User: The target is the VacJ like lipoprotein from Verrucomicrobiota.

Target sequence: MKIQQLYRILFLATTVTSVAIAQDDAIDLDDLFADEFEEQSTVTINDPLEKYNRAIFKFNDSVYTSLVKPVARTYSNVMPDRVERGIENVFKNLKYPSRLVGNILQGRFGQAGKETGKFALNTTVGIGGIFRPSDDFEGLQTHDEDVGQAFARWGFGHGFYLVLPFTGPTSLRDFVGDFVDDAVEPINEPWSQIEDDTDRLILRVIEITNRLPAIMELYDSMRRSAIDPYSSVRDAYAQRRARQVAQ

Starting nanobody, numbered sequentially: QVQLQESGGGLVQAGGSLRLSCAAAGRTYGIYAIGWFRQAPGKEREFVGTMNLDSGGTYYADSVKGRFIISRDNAKNTVYLQMNSLKPEDTAVYYCAARAEDKYYPIRATYWGQGTQVTVSS

Folding the sequences together gives this model.
Amino acid sequence: MKIQQLYRILFLATTVTSVAIAQDDAIDLDDLFADEFEEQSTVTINDPLEKYNRAIFKFNDSVYTSLVKPVARTYSNVMPDRVERGIENVFKNLKYPSRLVGNILQGRFGQAGKETGKFALNTTVGIGGIFRPSDDFEGLQTHDEDVGQAFARWGFGHGFYLVLPFTGPTSLRDFVGDFVDDAVEPINEPWSQIEDDTDRLILRVIEITNRLPAIMELYDSMRRSAIDPYSSVRDAYAQRRARQVAQ
Amino acid sequence: QVQLQESGGGLVQAGGSLRLSCAAAGRTYGIYAIGWFRQAPGKEREFVGTMNLDSGGTYYADSVKGRFIISRDNAKNTVYLQMNSLKPEDTAVYYCAARAEDKYYPIRATYWGQGTQVTVSS
């Protein structure tokens, strides 16, 4: 029932926007954030493949416990927080083309301009993105956009919930959007100046490993509190994506 | 791990004002919303209001709308609840809560403070 209401709200907002462009507030962000603390979520996602998804979730949880958590703990112990942030900032800066494409596909040309300004400032003054001086300018602040969000604004629903091995939750819509986002990344072909597949893999491993300490802290907290970790993650996915689309 | 500490509770006369503080210590990674809750004796915990830390948007329960104001000080990692025109039915233990998520993975956690007593006498 709640997923039908979400689809109807998103569909109506898209339809009203298409017919009456001056109507921008079909979904009230304050109502979405009020739901963040409710015991029962009002935002859900269709999960017809739950049996398969639970099996893959269980596999991913085993990988987390056996490999990801020990690696994350070791990395966190030896890597200063400032170095972790610098590496994260460089990779975020490299993903500027994906954010640009996402904003353009949603017709958000003002946001696209702000993203470009952020990229230029962070690349030059921020020394390739290690620092983010753009964060000090309120006029340059944006929300991260991707192709899946553009599809949602065009009226596409999630389709159905999917859990992928290693990478985790997605939906049919967002999986297709992720493929397009990956196609415009500068470290992927055809744009990459990094010719060796091994070197590209090494960069991906560095990026993923650098994110693991933050993920470890949140994942352990979720596992301690959730009665059913699978449904907790599924519902968090649906709620996060709804918030991102509404922004 | 995030640790939340409420302060500023106490005794106040009806019609008075009180400001609660919720200070966050430790790693504050991924916190995107702060909520205020209250629990009167013998009653279940009740939502009071929330603030989205990315937008600054606020939302309040009908029982406190117009009287309570949530604000923040990012330099101190502190969120405030300004309670005005207090009534005896506002007497409760007030809790702050933080909701955190990862940027890339839909992992969500909720952190709770220990609570602070607010008593409104007639």

Model: None of these binders has been made or assayed, so all structures and binding effects are predictions.

User: Binder Tyr29 in CDR1 contacts target Ala214. In CDR3, Tyr104 contacts target Arg211 and Arg240, and Ile107 contacts Leu218, Tyr219 and Met222. Should I worry about p.Tyr29Phe + p.Tyr104Phe + p.Ile107Leu?

Model: Yes, binding is predicted to worsen. The variant has no reliable placement on the target, so contacts cannot explain why.

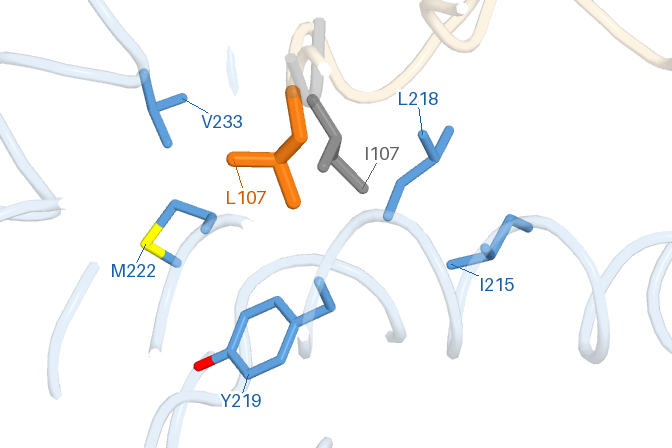
p.Ile107Leu near target Leu218, Tyr219 and Met222, with old side chain gray, new orange and target residues blue. Here and below, any dashes link polar atoms that lie close in one sampled model; the text goes by what most predictions agree on, which may be fewer bonds.

User: Binder Gly30, beside Tyr29, has no lasting contact, while Arg108 in CDR3 meets target Ala236 and Gln239. Does p.Tyr29Trp + p.Gly30Phe + p.Arg108Glu reduce affinity?

Model: No, predicted affinity rises greatly, making this the current lead. The binder shifts: Trp29 lies against target Asp81, Glu84, Arg85 and Glu88, Phe30 takes over Ala214, and Glu108 pairs with Arg243, though near Glu36. Added aromatic surface and the charge reversal may both contribute.

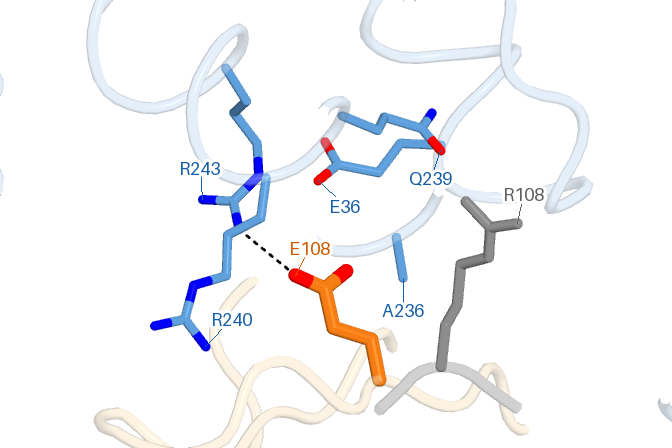
p.Arg108Glu with target Glu36, Arg240 and Arg243.

User: Binder Tyr59 in CDR2 rests on target Leu29 and Phe33. Judge p.Tyr59Phe: does binding drop?

Model: No, predicted binding holds steady, and the lead stays. Phe59 touches target Asp31 and Ala34 instead, suggesting the hydroxyl is dispensable.

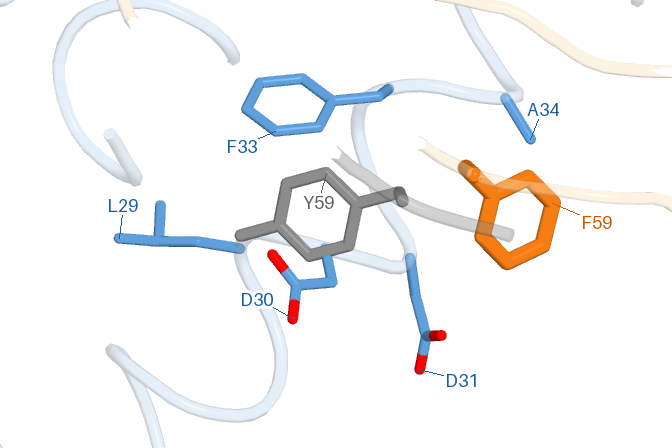
p.Tyr59Phe with target Leu29, Asp31, Phe33 and Ala34.

User: Binder Tyr104 now touches target Arg211 and hydrogen-bonds to Lys95, while Tyr105 contacts Pro169 and Tyr219. Does p.Trp29Phe + p.Tyr104Phe + p.Tyr105Leu improve on the current lead?

Model: No, it is a predicted step backward. Phe29 loses target Asp81, Phe104 moves to Ile208 and Ile215, and Leu105 trades Pro169 for Ile215. Smaller side chains or the missing hydrogen bond could be responsible.

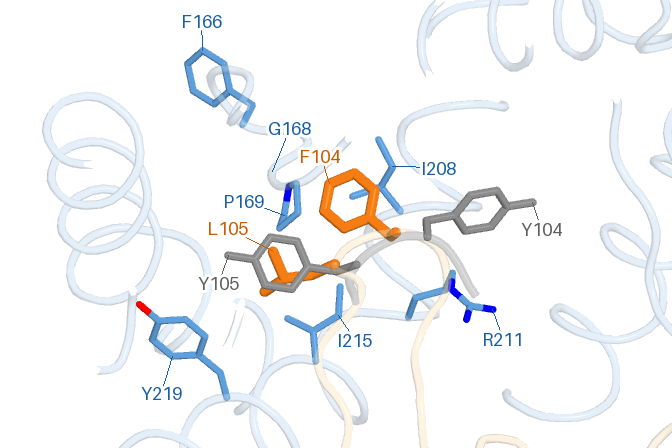
p.Tyr104Phe + p.Tyr105Leu with target Pro169, Ile208, Ile215 and Tyr219.

User: Binder Ala100 in CDR3 only grazes target Leu218. Might p.Trp29Tyr + p.Ala100Arg + p.Tyr104Trp wreck binding?

Model: Yes, binding is predicted to worsen sharply. Tyr29 hydrogen-bonds to target Glu84, Arg100 pairs with Glu217, and Trp104 touches Arg211 and Ile215. However, binder Arg99 loses target Glu36 and binder Ala33 loses target Phe37, so added bulk may disturb neighboring contacts.

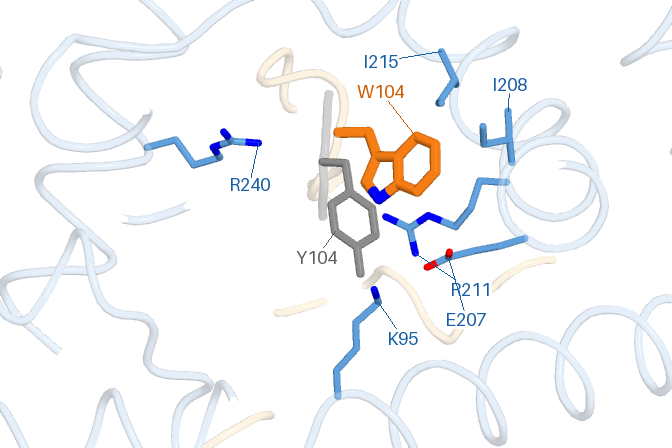
p.Tyr104Trp with target Lys95, Arg211 and Ile215.

User: Binder Asp54 in CDR2 sits near the like-charged target Asp144, and Glu108 pairs with Arg243. Does p.Trp29Tyr + p.Asp54Asn + p.Glu108Thr reduce affinity?

Model: Yes, predicted affinity falls. Tyr29 again bonds to target Glu84, but Asn54 and Thr108 hardly reach the target. Giving up the salt bridge without a replacement may outweigh any relief from repulsion.

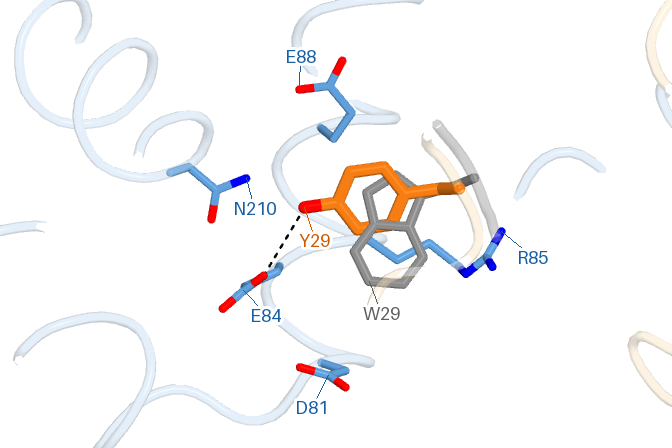
p.Trp29Tyr with target Asp81, Glu84, Arg85 and Glu88.

User: Judge p.Tyr105Asp, replacing the ring against target Pro169 and Tyr219: does binding drop?

Model: Yes, predicted binding drops steeply. Asp105 makes only a backbone hydrogen bond to target Arg240. A short, charged side chain probably suits this largely nonpolar patch poorly.

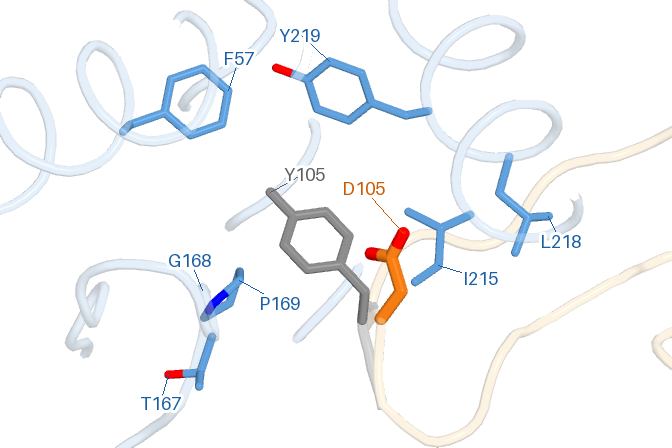
p.Tyr105Asp with target Pro169, Ile215 and Tyr219.

User: In CDR3, binder Lys103 pairs with target Asp144, and Thr110 hydrogen-bonds with Phe37 and Glu39. Is p.Lys103Tyr + p.Thr110Phe an improvement?

Model: No, it is predicted to be a setback. Tyr103 swaps the salt bridge for hydrogen bonds to target Asp146 and Gln149, while Phe110 finds no stable partner. Either loss could matter.

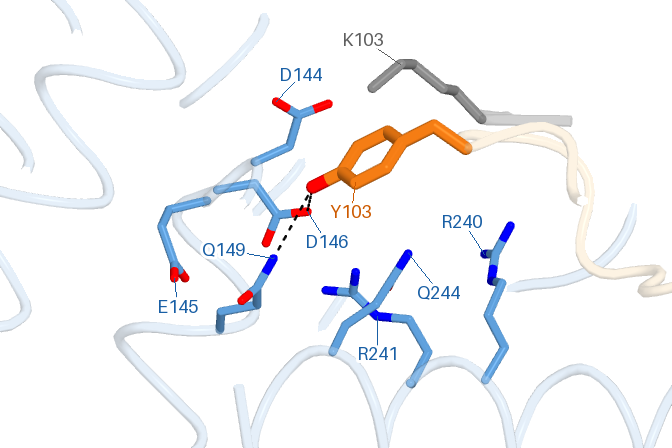
p.Lys103Tyr with target Asp144, Asp146 and Gln149.

User: Binder Asn52 in CDR2 touches target His143, and Pro106 in CDR3 rests on Pro169 and Tyr237. Should I worry about p.Trp29Tyr + p.Asn52Ser + p.Pro106Gln?

Model: No, it should enhance binding, and it becomes the current lead. Tyr29 bonds to target Glu84, and Ser52 brushes Phe33 and Gln247. Gln106 keeps proline's contacts and adds a hydrogen bond to Arg240, a plausible but unisolated benefit.

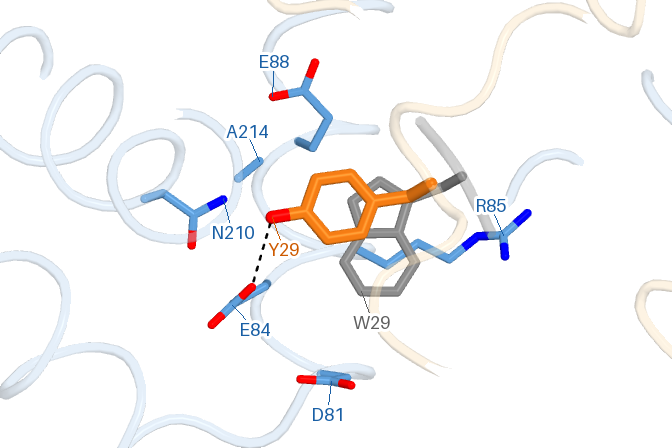
p.Trp29Tyr with target Glu84, Arg85 and Glu88.

User: Binder Tyr29 now bonds to target Glu84, and Tyr111 in CDR3 touches Leu218. Does p.Tyr29Trp + p.Tyr111Lys reduce affinity?

Model: No, predicted affinity rises, and both substitutions carry forward. Trp29 regains target Asp81, while Lys111 has no persistent contact. The broader ring may help, though lysine's share is unknown.

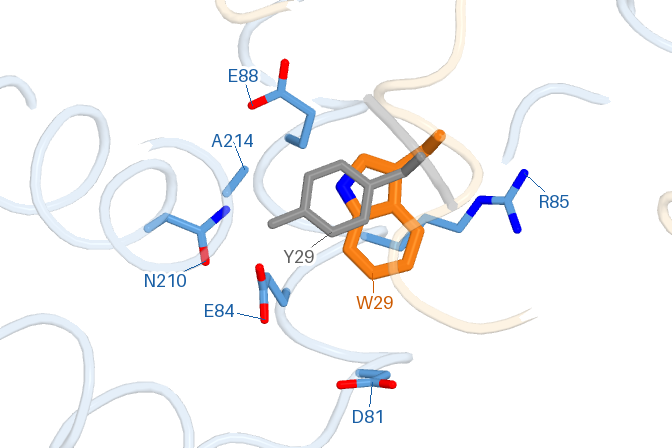
p.Tyr29Trp with target Asp81, Glu84, Arg85 and Glu88.

User: Binder Gly35 in CDR1 just brushes target Phe37. Judge p.Gly35Thr: does binding drop?

Model: Yes, predicted binding drops. Thr35 gains no lasting contact, the binder shifts, and its Tyr32 stops packing against target Glu36. There may be little room for a side chain.

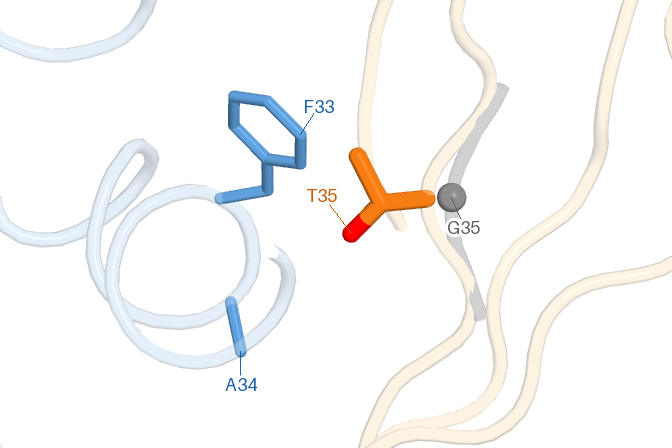
p.Gly35Thr near target Phe33 and Ala34, with the old binder overlaid on the new pose.

User: Binder Tyr105 now contacts target Phe166 and Ile215, and Gln106 bonds to Arg240. Does p.Trp29Tyr + p.Tyr105Leu + p.Gln106Pro beat the current lead?

Model: No, the prediction is a step backward. Tyr29 misses target Asp81 and Glu88, Leu105 keeps Ile215 but loses the hydrogen bond to Phe166's backbone, and Pro106 loses Arg240. These losses may add up.

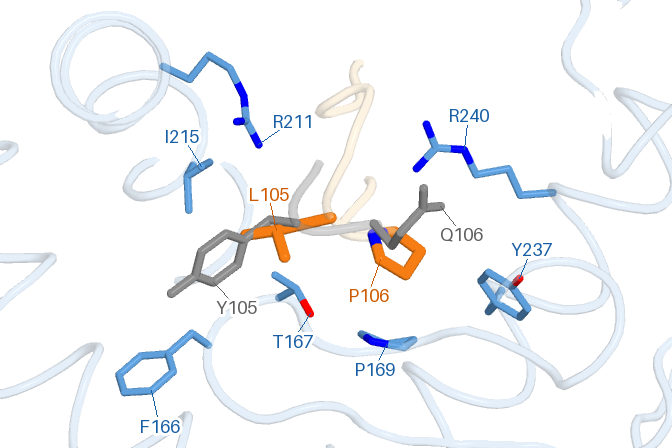
p.Tyr105Leu + p.Gln106Pro with target Phe166, Ile215 and Arg240.

User: Binder Glu108 now pairs with target Arg240 and remains near Glu36. Might p.Glu108Ser wreck binding?

Model: No, binding is predicted to improve, giving a new lead. Ser108 hydrogen-bonds to target Arg240, probably keeping that partner without repelling Glu36. The earlier Thr108 was also neutral but lacked this bond.

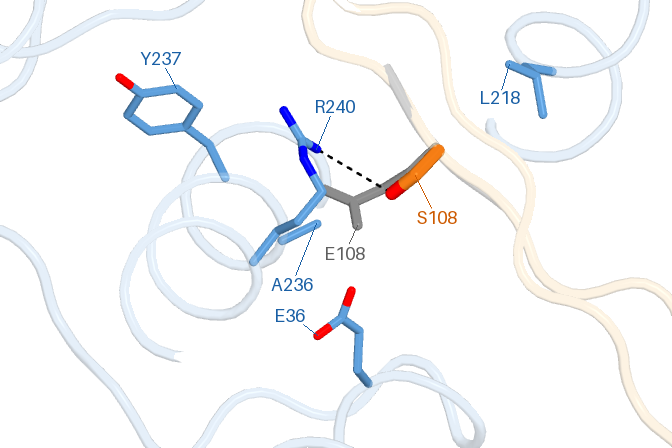
p.Glu108Ser with target Glu36 and Arg240.

User: Binder Phe30 rests on target Glu88 and Ala214. Does p.Trp29Tyr + p.Phe30Gly + p.Gln106Pro reduce affinity?

Model: Yes, predicted affinity falls sharply. The binder shifts, Tyr29 returns to target Ala214, Gly30 makes no steady contact, and Pro106 keeps only Tyr237. Tyr29 reached Glu84 whenever Phe30 was present, suggesting Phe30 helps position CDR1.

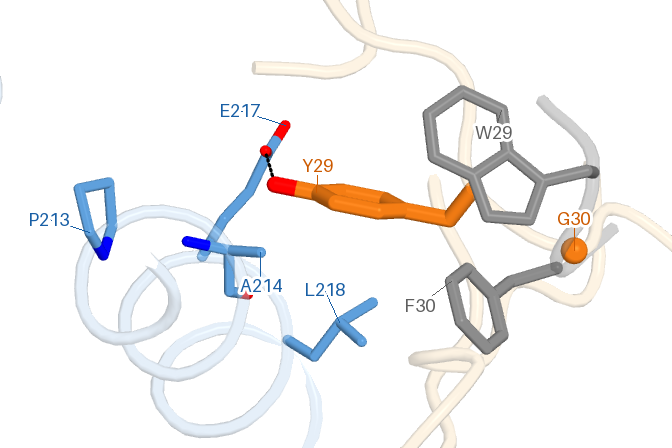
p.Trp29Tyr + p.Phe30Gly near target Ala214, with the old binder overlaid on the new pose.

User: Binder Arg27 in CDR1 hydrogen-bonds to target Ser76 and pairs with Glu84. Judge p.Arg27Trp + p.Trp29Asn: does binding drop?

Model: Yes, predicted binding plunges. Trp27 still touches target Glu84, and Asn29 hydrogen-bonds to Arg85 and Glu88. These contacts apparently cannot replace the salt bridge and Trp29's broad packing.

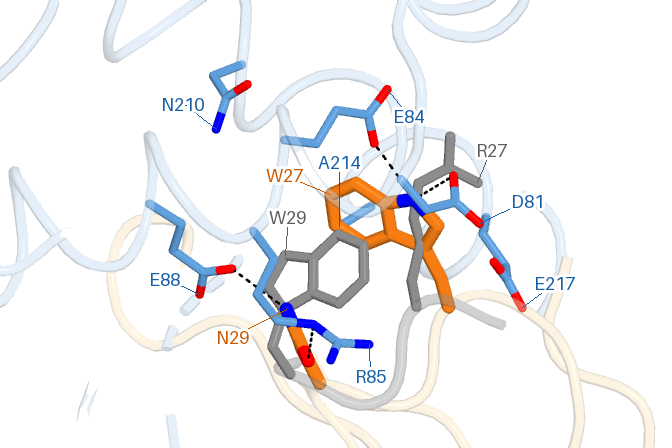
p.Arg27Trp + p.Trp29Asn with target Glu84, Arg85 and Glu88.

User: Binder Arg99 in CDR3 forms salt bridges with target Glu36 and Glu39 and touches Phe37. Is p.Arg99Thr an improvement?

Model: No, it is predicted to bind more weakly. Thr99 keeps only target Phe37, so this acidic stretch seems to favor a long, positive side chain.

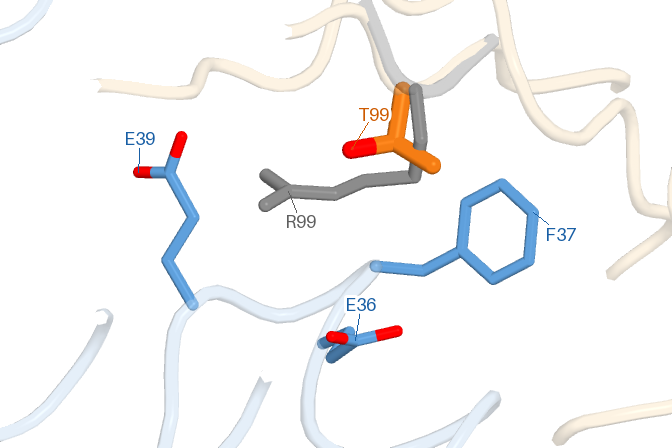
p.Arg99Thr with target Glu36, Phe37 and Glu39.

User: Binder Tyr59 covers target Leu29, Asp30 and Phe33, while Glu101 in CDR3 pairs with Arg240. Should I worry about p.Tyr59Asn + p.Glu101Leu?

Model: Yes, binding is predicted to worsen greatly. Asn59 only skims target Asp30, and Leu101 touches Arg240 without complementing its charge. Losing the ring, the salt bridge or both could explain it.

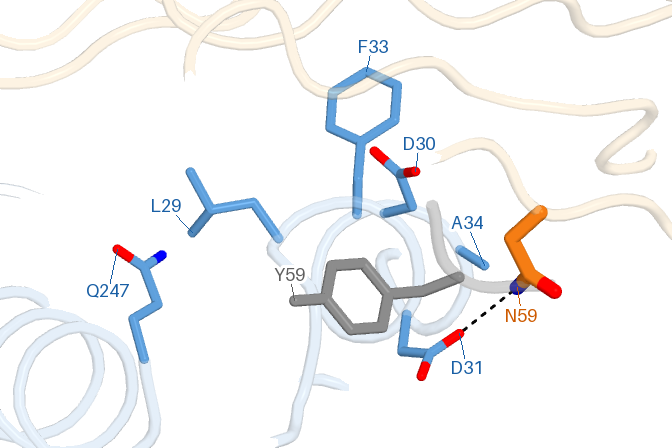
p.Tyr59Asn with target Leu29, Asp30 and Phe33.

User: Which design is best overall?

Model: The current lead, predicted to bind far better than the start through a confidently modelled interface. It carries p.Tyr29Trp + p.Gly30Phe + p.Asn52Ser + p.Pro106Gln + p.Arg108Ser + p.Tyr111Lys.

Final sequence: QVQLQESGGGLVQAGGSLRLSCAAAGRTWFIYAIGWFRQAPGKEREFVGTMSLDSGGTYYADSVKGRFIISRDNAKNTVYLQMNSLKPEDTAVYYCAARAEDKYYQISATKWGQGTQVTVSS

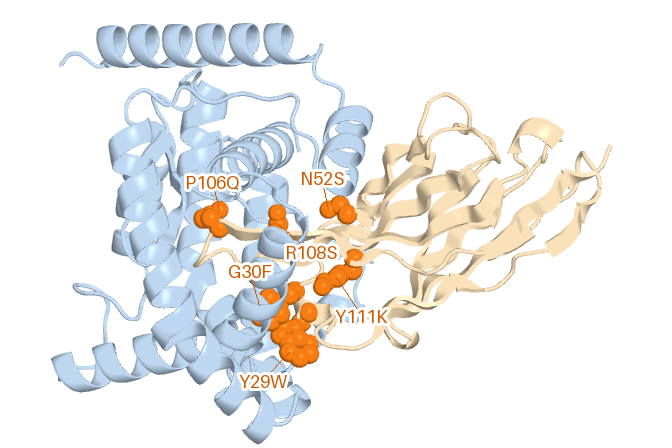
The final complex, with target pale blue, binder pale orange and side chains differing from the start as orange spheres.

User: What does this target want from a binder?

Model: The predictions favor aromatic bulk in CDR1, with Trp29 along the target's Asp81 to Glu88 helix and Phe30 on Ala214. They also favor a ring at binder position 59 and keeping Tyr105 and Ile107 against the target's nonpolar patch from Ile215 to Met222.

Around that packing, the best design matches charges: binder Arg27 with target Glu84, Arg99 with Glu36 and Glu39, Glu101 with Arg240, and Lys103 with Asp144. Neutral, polar Gln106 and Ser108 also engage target Arg240, while Thr110 bonds with Phe37 and Glu39.

Single substitutions argue most directly against aspartate at binder position 105, threonine at 35 or 99, and a negative charge at 108 where serine can serve. Less certainly, the combined variants argue against removing the rings at 29, 30 and 59 or adding bulk at 100, 104 and 110.